# Side-chain changes in an antibody Fv modelled against a bacterial plasmid stabilization protein

The target is a bacterial plasmid stabilization protein: MYKILIKKSAEKDIDGINEPYLSAIINDIESLKENPRNINVKKLVNKSNEYRLRVGDYRVLFFIEEEEKVIKISRVIHRKDAYK

The starting Fv, numbered sequentially along each chain, is: VH: QVQLQESGPGLVKPSETLSLTCTVSGGDSSVSTSYWGWIRQPPGKGLEWIGSIYNGRSTYYNPSLKSRVTISVDTSKNQFSLKMNSMTAADTAVYYCARLRPYLQSELGALKSFSIDYWGQGTLVTVSS VL: QSALTQPPSVSGAPGQRVAISCTGSSANIGGGYAVHWYQQLPRTAPKLLIYGNSKRPSGVPDRFSGSQSGTSASLVITGLQPEDEADYFCQSFDSNTKTNVFGTGTKVTVL

All structures and binding effects described here are predicted by computation, and none has been measured.

## 1. Heavy positions 101 and 107

The first trial changes R to E at position 101 and E to L at position 107, both in CDR-H3, and the predicted effect is strongly negative. Initially, heavy R101 rests against target L22 and hydrogen-bonds to the backbone of target I17, while heavy E107 pairs its backbone with that of target I6. The variant cannot be placed reliably, so its contacts offer no explanation. The starting design remains the baseline.

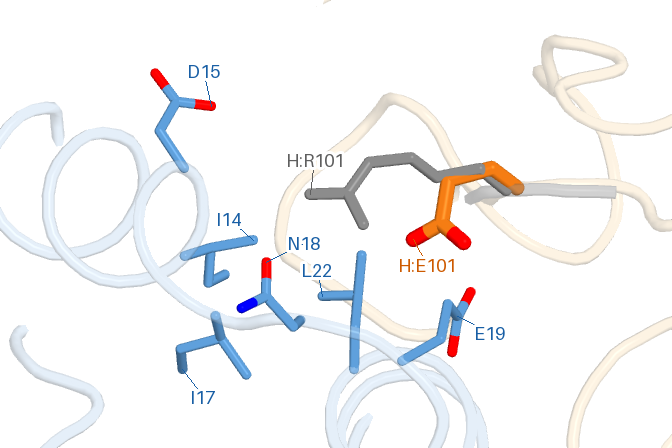
R to E at heavy position 101, overlaid on the earlier pose, with the old side chain gray, the new one orange and target residues, including I17, E19 and L22, blue. The close-ups each come from a single predicted structure, whose polar contacts are dashed; some don't hold up in repeat predictions, and the text doesn't count them.

## 2. Heavy positions 109 and 112

Changing G to E at position 109 and K to V at position 112 has a strongly positive predicted effect. Heavy K112 sits near the like charge of target K33, whereas valine lies against target I26 and E30. Heavy position 109 only grazes the target strand around I4 and L5, before and after. Elsewhere, heavy Y35 gains a hydrogen bond to the target N27 backbone, and heavy R101 loses its bond to target I17. Trading repulsion for packing plausibly helps, although neither change is isolated. Both enter the baseline.

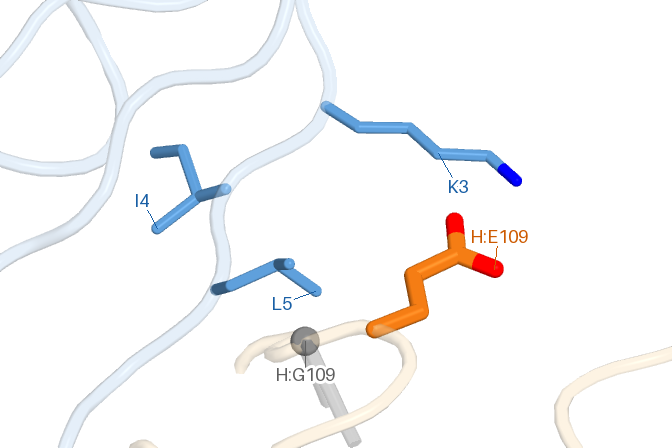
G to E at heavy position 109, beside target K3, I4 and L5.

## 3. Heavy position 57

For R to E at position 57, in CDR-H2, the predicted effect is negative. The arginine brushes target N27, while glutamate finds no lasting contact. So small a loss explains little, though an acid may be unwelcome near target D28. The baseline keeps arginine.

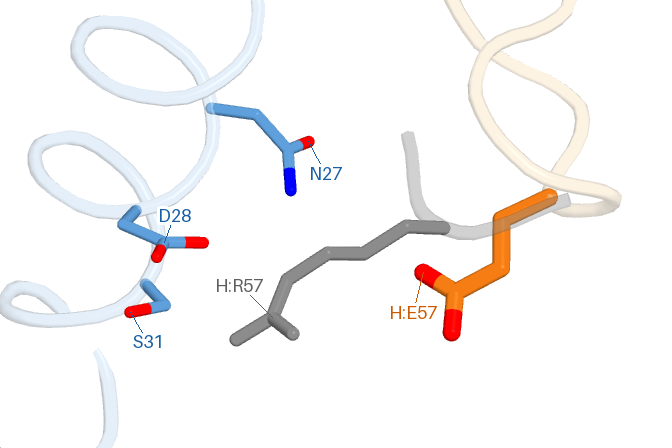
R to E at heavy position 57, with target N27, D28 and S31.

## 4. Heavy position 100

The predicted effect of L to G at position 100, in CDR-H3, is strongly negative. Either residue only skims target E19, but the surrounding contacts rearrange. Heavy S34 and R99 gain contacts with target E19, while heavy T33 leaves target P20 and heavy Y35 loses target S23 and N27. Leucine may therefore support the loops in a way that flexible glycine cannot, and it is retained.

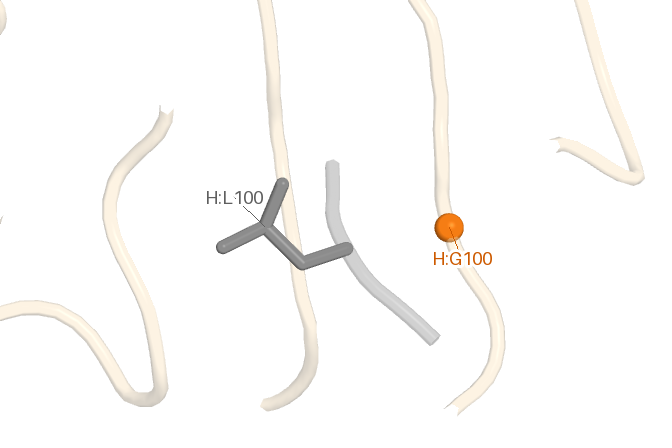
L to G at heavy position 100, with no target residue near enough to draw.

## 5. Heavy position 101

Changing R to W at position 101 gives a large negative predicted effect. Arginine contacts target L22, and tryptophan extends this to S23 and I26 of the same helix. However, the pose shifts: heavy Y35 moves from target S23 and N27 to E30, and heavy T33 loses target P20. The bulky ring seems to fit only by displacing the binder. The baseline stands.

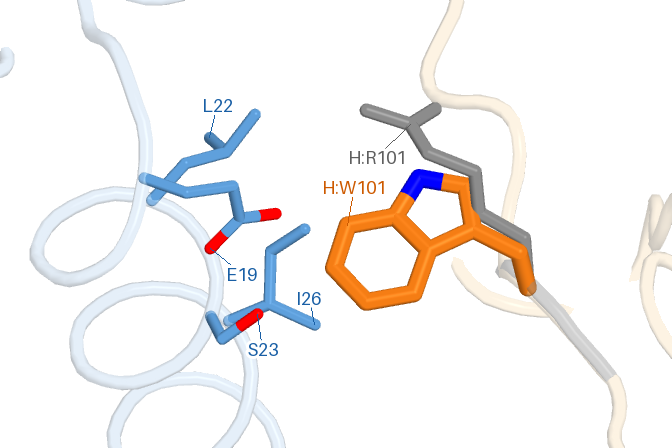
R to W at heavy position 101, with the old binder overlaid on the new pose near target E19, L22, S23 and I26.

## 6. Heavy position 109

With E to L at position 109, the predicted effect is negative. Glutamate lightly touches target K3, I4 and L5, whereas leucine settles against L5. That added packing brings no net benefit, perhaps because an acid better suits the neighbourhood of positively charged target K3. Glutamate stays.

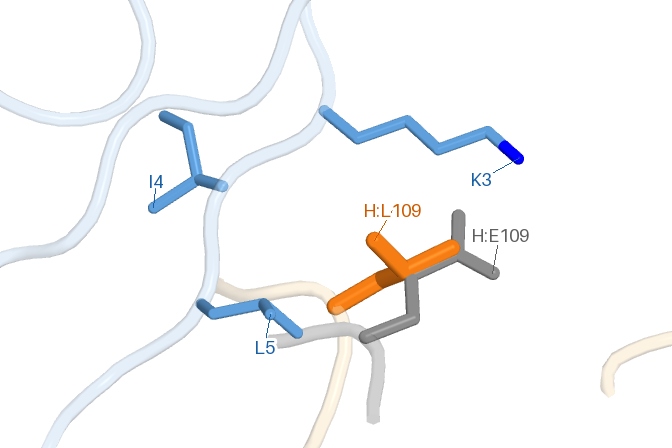
E to L at heavy position 109, alongside target K3, I4 and L5.

## 7. Heavy positions 54 and 107

This trial combines Y to Q at position 54 with E to D at position 107, and its predicted effect is negative. Heavy Y54, in CDR-H2, lies against target S23 and N27, but glutamine holds no stable contact. Heavy D107 makes a backbone hydrogen bond with target I6, where glutamate has only glancing contacts. Losing the ring may outweigh that gain, but the changes cannot be separated. Neither is kept.

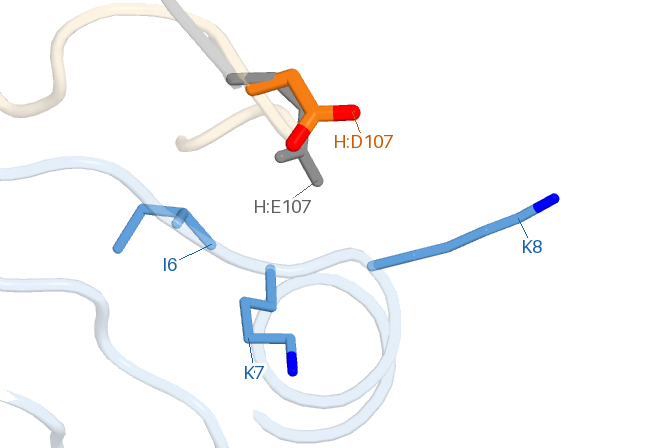
E to D at heavy position 107, with target I6, K7 and K8.

## 8. Heavy positions 54 and 60

Changing Y to F at both positions 54 and 60 has a strongly negative predicted effect. Heavy Y60 hydrogen-bonds to target E30, whereas phenylalanine, lacking the hydroxyl, disengages. The ring at heavy position 54 moves from target S23 and N27 to N27 and E30, and heavy Y35 also loses its hold on the helix. One or both hydroxyls probably help align CDR-H2, and both tyrosines remain.

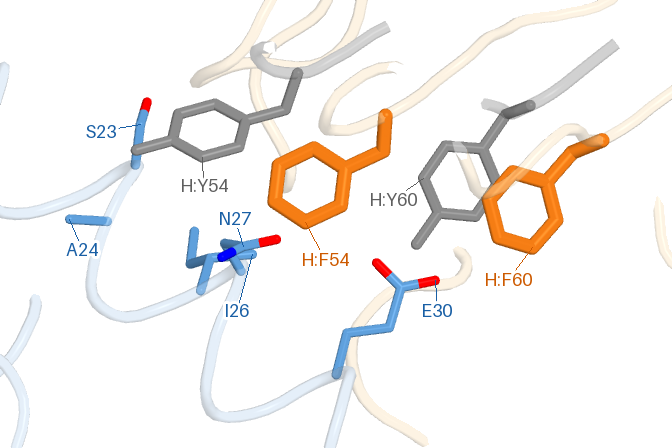
Y to F at heavy positions 54 and 60, near target S23, N27 and E30.

## 9. Heavy position 34

For S to Y at position 34, in CDR-H1, the predicted effect is positive. Serine scarcely reaches target S23, while tyrosine lies against target E19 and P20 at the start of the helix. Aromatic rings often sit well against proline and the aliphatic part of glutamate, which may explain the gain. Heavy Y34 joins the baseline.

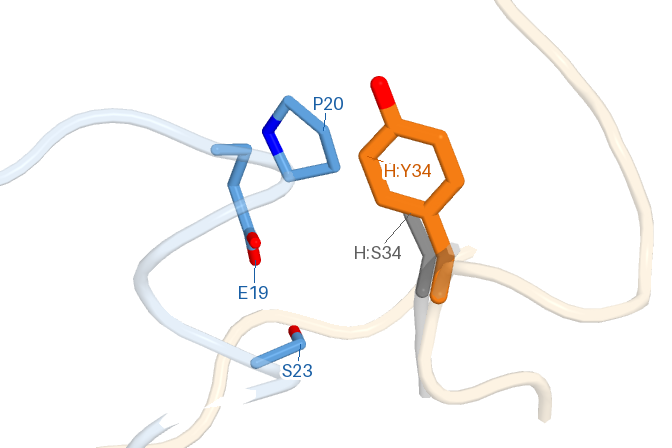
S to Y at heavy position 34, with target E19, P20 and S23.

## 10. Heavy position 35

The predicted effect of Y to F at position 35 is roughly neutral. Tyrosine contacts target S23 in this baseline, and phenylalanine contacts both S23 and N27. The ring thus appears sufficient without its hydroxyl, but the baseline keeps tyrosine.

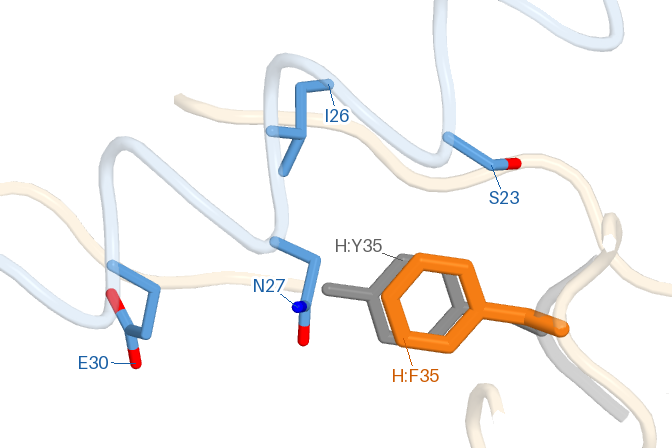
Y to F at heavy position 35, beside target S23, I26, N27 and E30.

## 11. Heavy positions 105 and 113

Together, Q to N at position 105 and S to H at position 113 have a positive predicted effect. Heavy Q105 only grazes target I6 and E11, whereas the shorter asparagine rests on E11. Heavy A110 also gains contact with target L5. Neither residue at heavy position 113 engages the target consistently, although an indirect contribution through loop shape is possible. Both changes are carried forward.

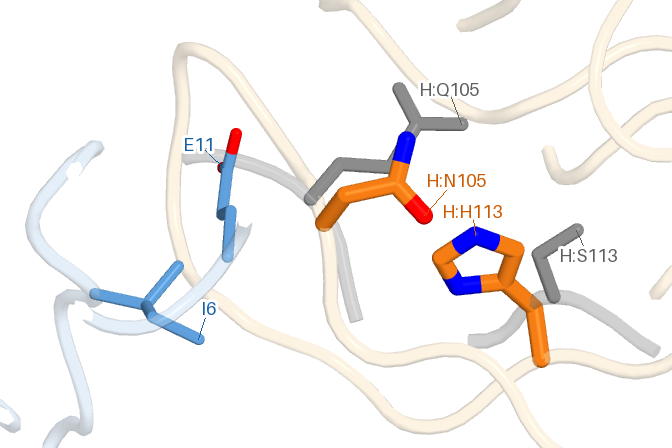
Q to N at heavy position 105 and S to H at heavy position 113, with target I6 and E11.

## 12. Heavy position 104

With L to N at position 104, the predicted effect is strongly negative. Leucine nestles against target I6 and I29, bridging strand and helix. Asparagine contacts target I6 and I26 instead, and heavy N105 loses its packing against target E11. A polar amide is probably a poor match for this hydrophobic patch. Leucine is retained.

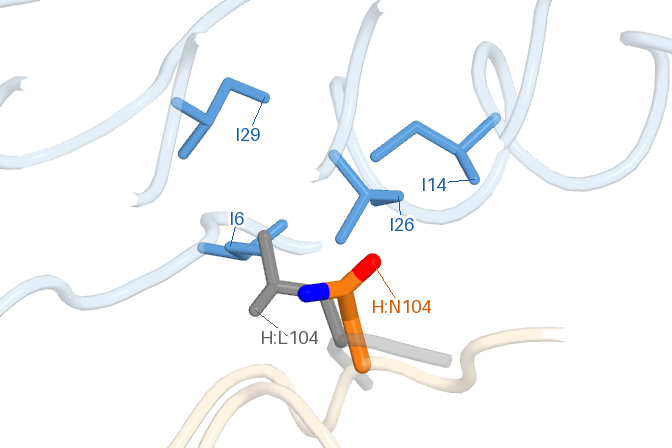
L to N at heavy position 104, among target I6, I14, I26 and I29.

## 13. Heavy positions 102 and 108

Pairing P to R at position 102 with L to A at position 108 produces a large negative predicted effect. Proline covers target L22, S23 and I26; arginine keeps only I26 of these and forms a salt bridge with target E30. Heavy position 108 remains marginal, while heavy E107 loses its salt bridge to target K8. Proline's fit and rigidity may matter more than the new charge pair, though the alanine could also contribute. The baseline is unchanged.

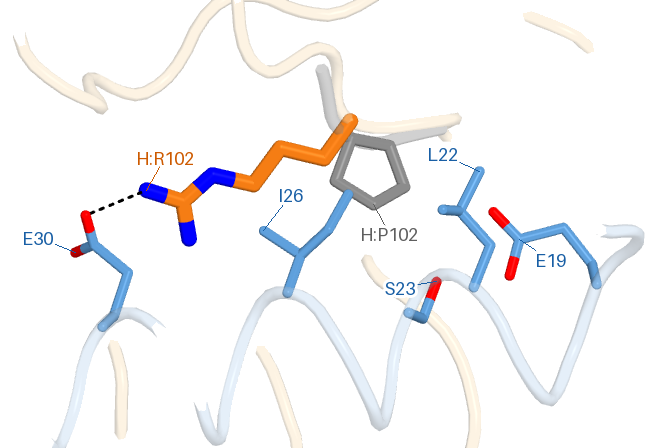
P to R at heavy position 102, near target L22, S23, I26 and E30.

## 14. Heavy positions 104 and 108

For L to D at position 104 with L to I at position 108, the predicted effect is strongly negative. In the baseline, heavy L104 contacts target I6 and I29, and heavy L108 brushes target L5. The variant has no dependable pose to compare. A penalty for burying charge would agree with trial 12, but this remains an inference. Both changes are discarded.

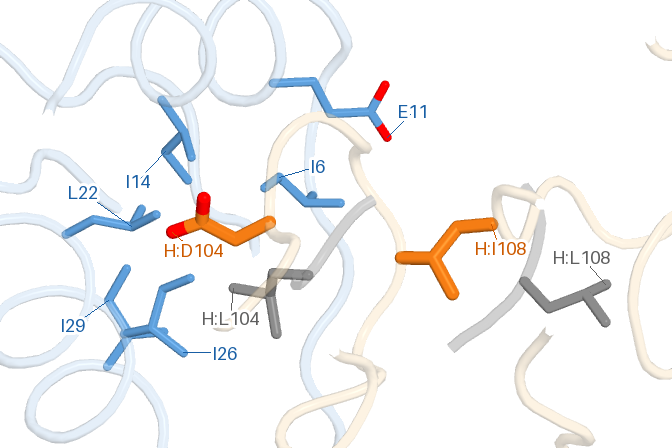
L to D at heavy position 104 and L to I at heavy position 108, overlaid on the earlier pose near target I6, I14, I26 and I29.

## 15. Heavy positions 34 and 106

Changing Y to M at position 34 and S to Y at position 106 gives a strongly negative predicted effect. Methionine preserves the contact with target E19 and adds P20. Heavy S106 hydrogen-bonds through its backbone to target E11, whereas tyrosine presses against target I6 and E11 without that bond. Heavy N105 loses target E11 too. The ring may crowd this stretch of the loop, but its effect is not isolated. Neither change is adopted.

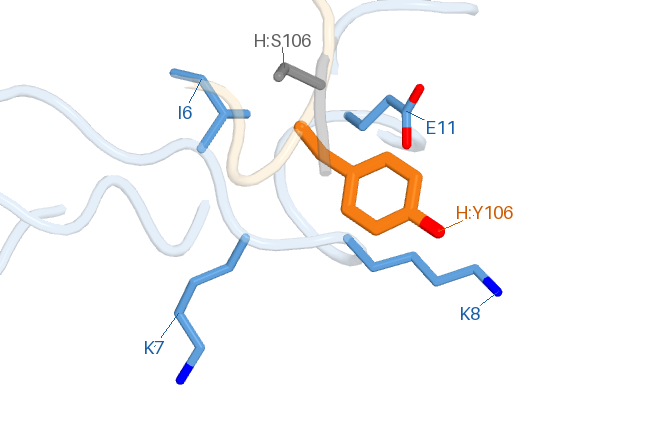
S to Y at heavy position 106, with target I6, K7, K8 and E11.

## 16. Heavy position 110

The predicted effect of A to R at position 110 is strongly negative. Alanine fits against target I4, L5 and I6 and shares a backbone hydrogen bond with I4. Arginine forms a salt bridge with target E30 but retains only I6 on the strand, and heavy L104 loses target I29. A small side chain seems to let the loop approach the strand closely, and alanine stays.

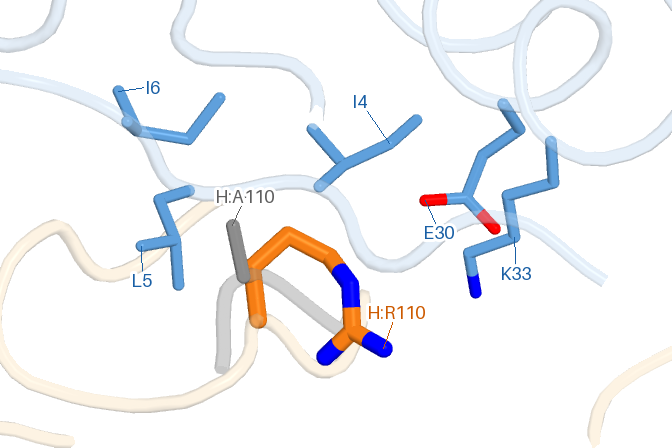
A to R at heavy position 110, with target I4, L5, I6, E30 and K33.

## The final design and what the predictions favor

The best design is the one from trial 11: VH: QVQLQESGPGLVKPSETLSLTCTVSGGDSSVSTYYWGWIRQPPGKGLEWIGSIYNGRSTYYNPSLKSRVTISVDTSKNQFSLKMNSMTAADTAVYYCARLRPYLNSELEALVHFSIDYWGQGTLVTVSS VL: QSALTQPPSVSGAPGQRVAISCTGSSANIGGGYAVHWYQQLPRTAPKLLIYGNSKRPSGVPDRFSGSQSGTSASLVITGLQPEDEADYFCQSFDSNTKTNVFGTGTKVTVL

Its heavy chain carries S to Y at position 34, Q to N at 105, G to E at 109, K to V at 112 and S to H at 113. Relative to the start, the predicted effect is strongly positive, and the interface is modelled with confidence.

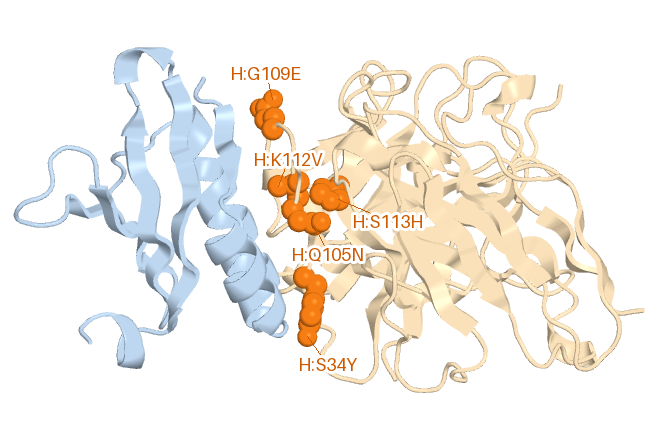
The whole final complex, with the target pale blue, the binder pale orange and side chains that differ from the start as orange spheres.

The predictions favor a CDR-H3 that presents compact nonpolar side chains to the target's strand and helix. Heavy P102 covers target L22, S23 and I26, heavy L104 meets target I6 and I29, heavy A110 lies along target I4 to I6, and heavy V112 meets target I26 and E30.

Around this core, they favor aromatic residues along the target helix, with heavy Y34 at target E19, heavy Y35 and Y54 at target S23 and N27, and heavy Y60 hydrogen-bonded to target E30. Phenylalanine serves about equally well at heavy position 35. At the polar edge, the preferred design places the small heavy N105 and S106 at target E11, heavy E107 and E109 by target K8 and K3 respectively, and light K55 opposite target D15.

The predictions disfavor polar residues at heavy position 104, glycine at 100, tryptophan at 101, arginine at 110, glutamate at 57 and leucine at 109. Paired changes also suggest, less certainly, avoiding lysine at heavy position 112, bulky residues at 102 and 106, and loss of the CDR-H2 tyrosines. A new salt bridge or broader contact appears to be a poor trade when it disturbs the close fit of the loop.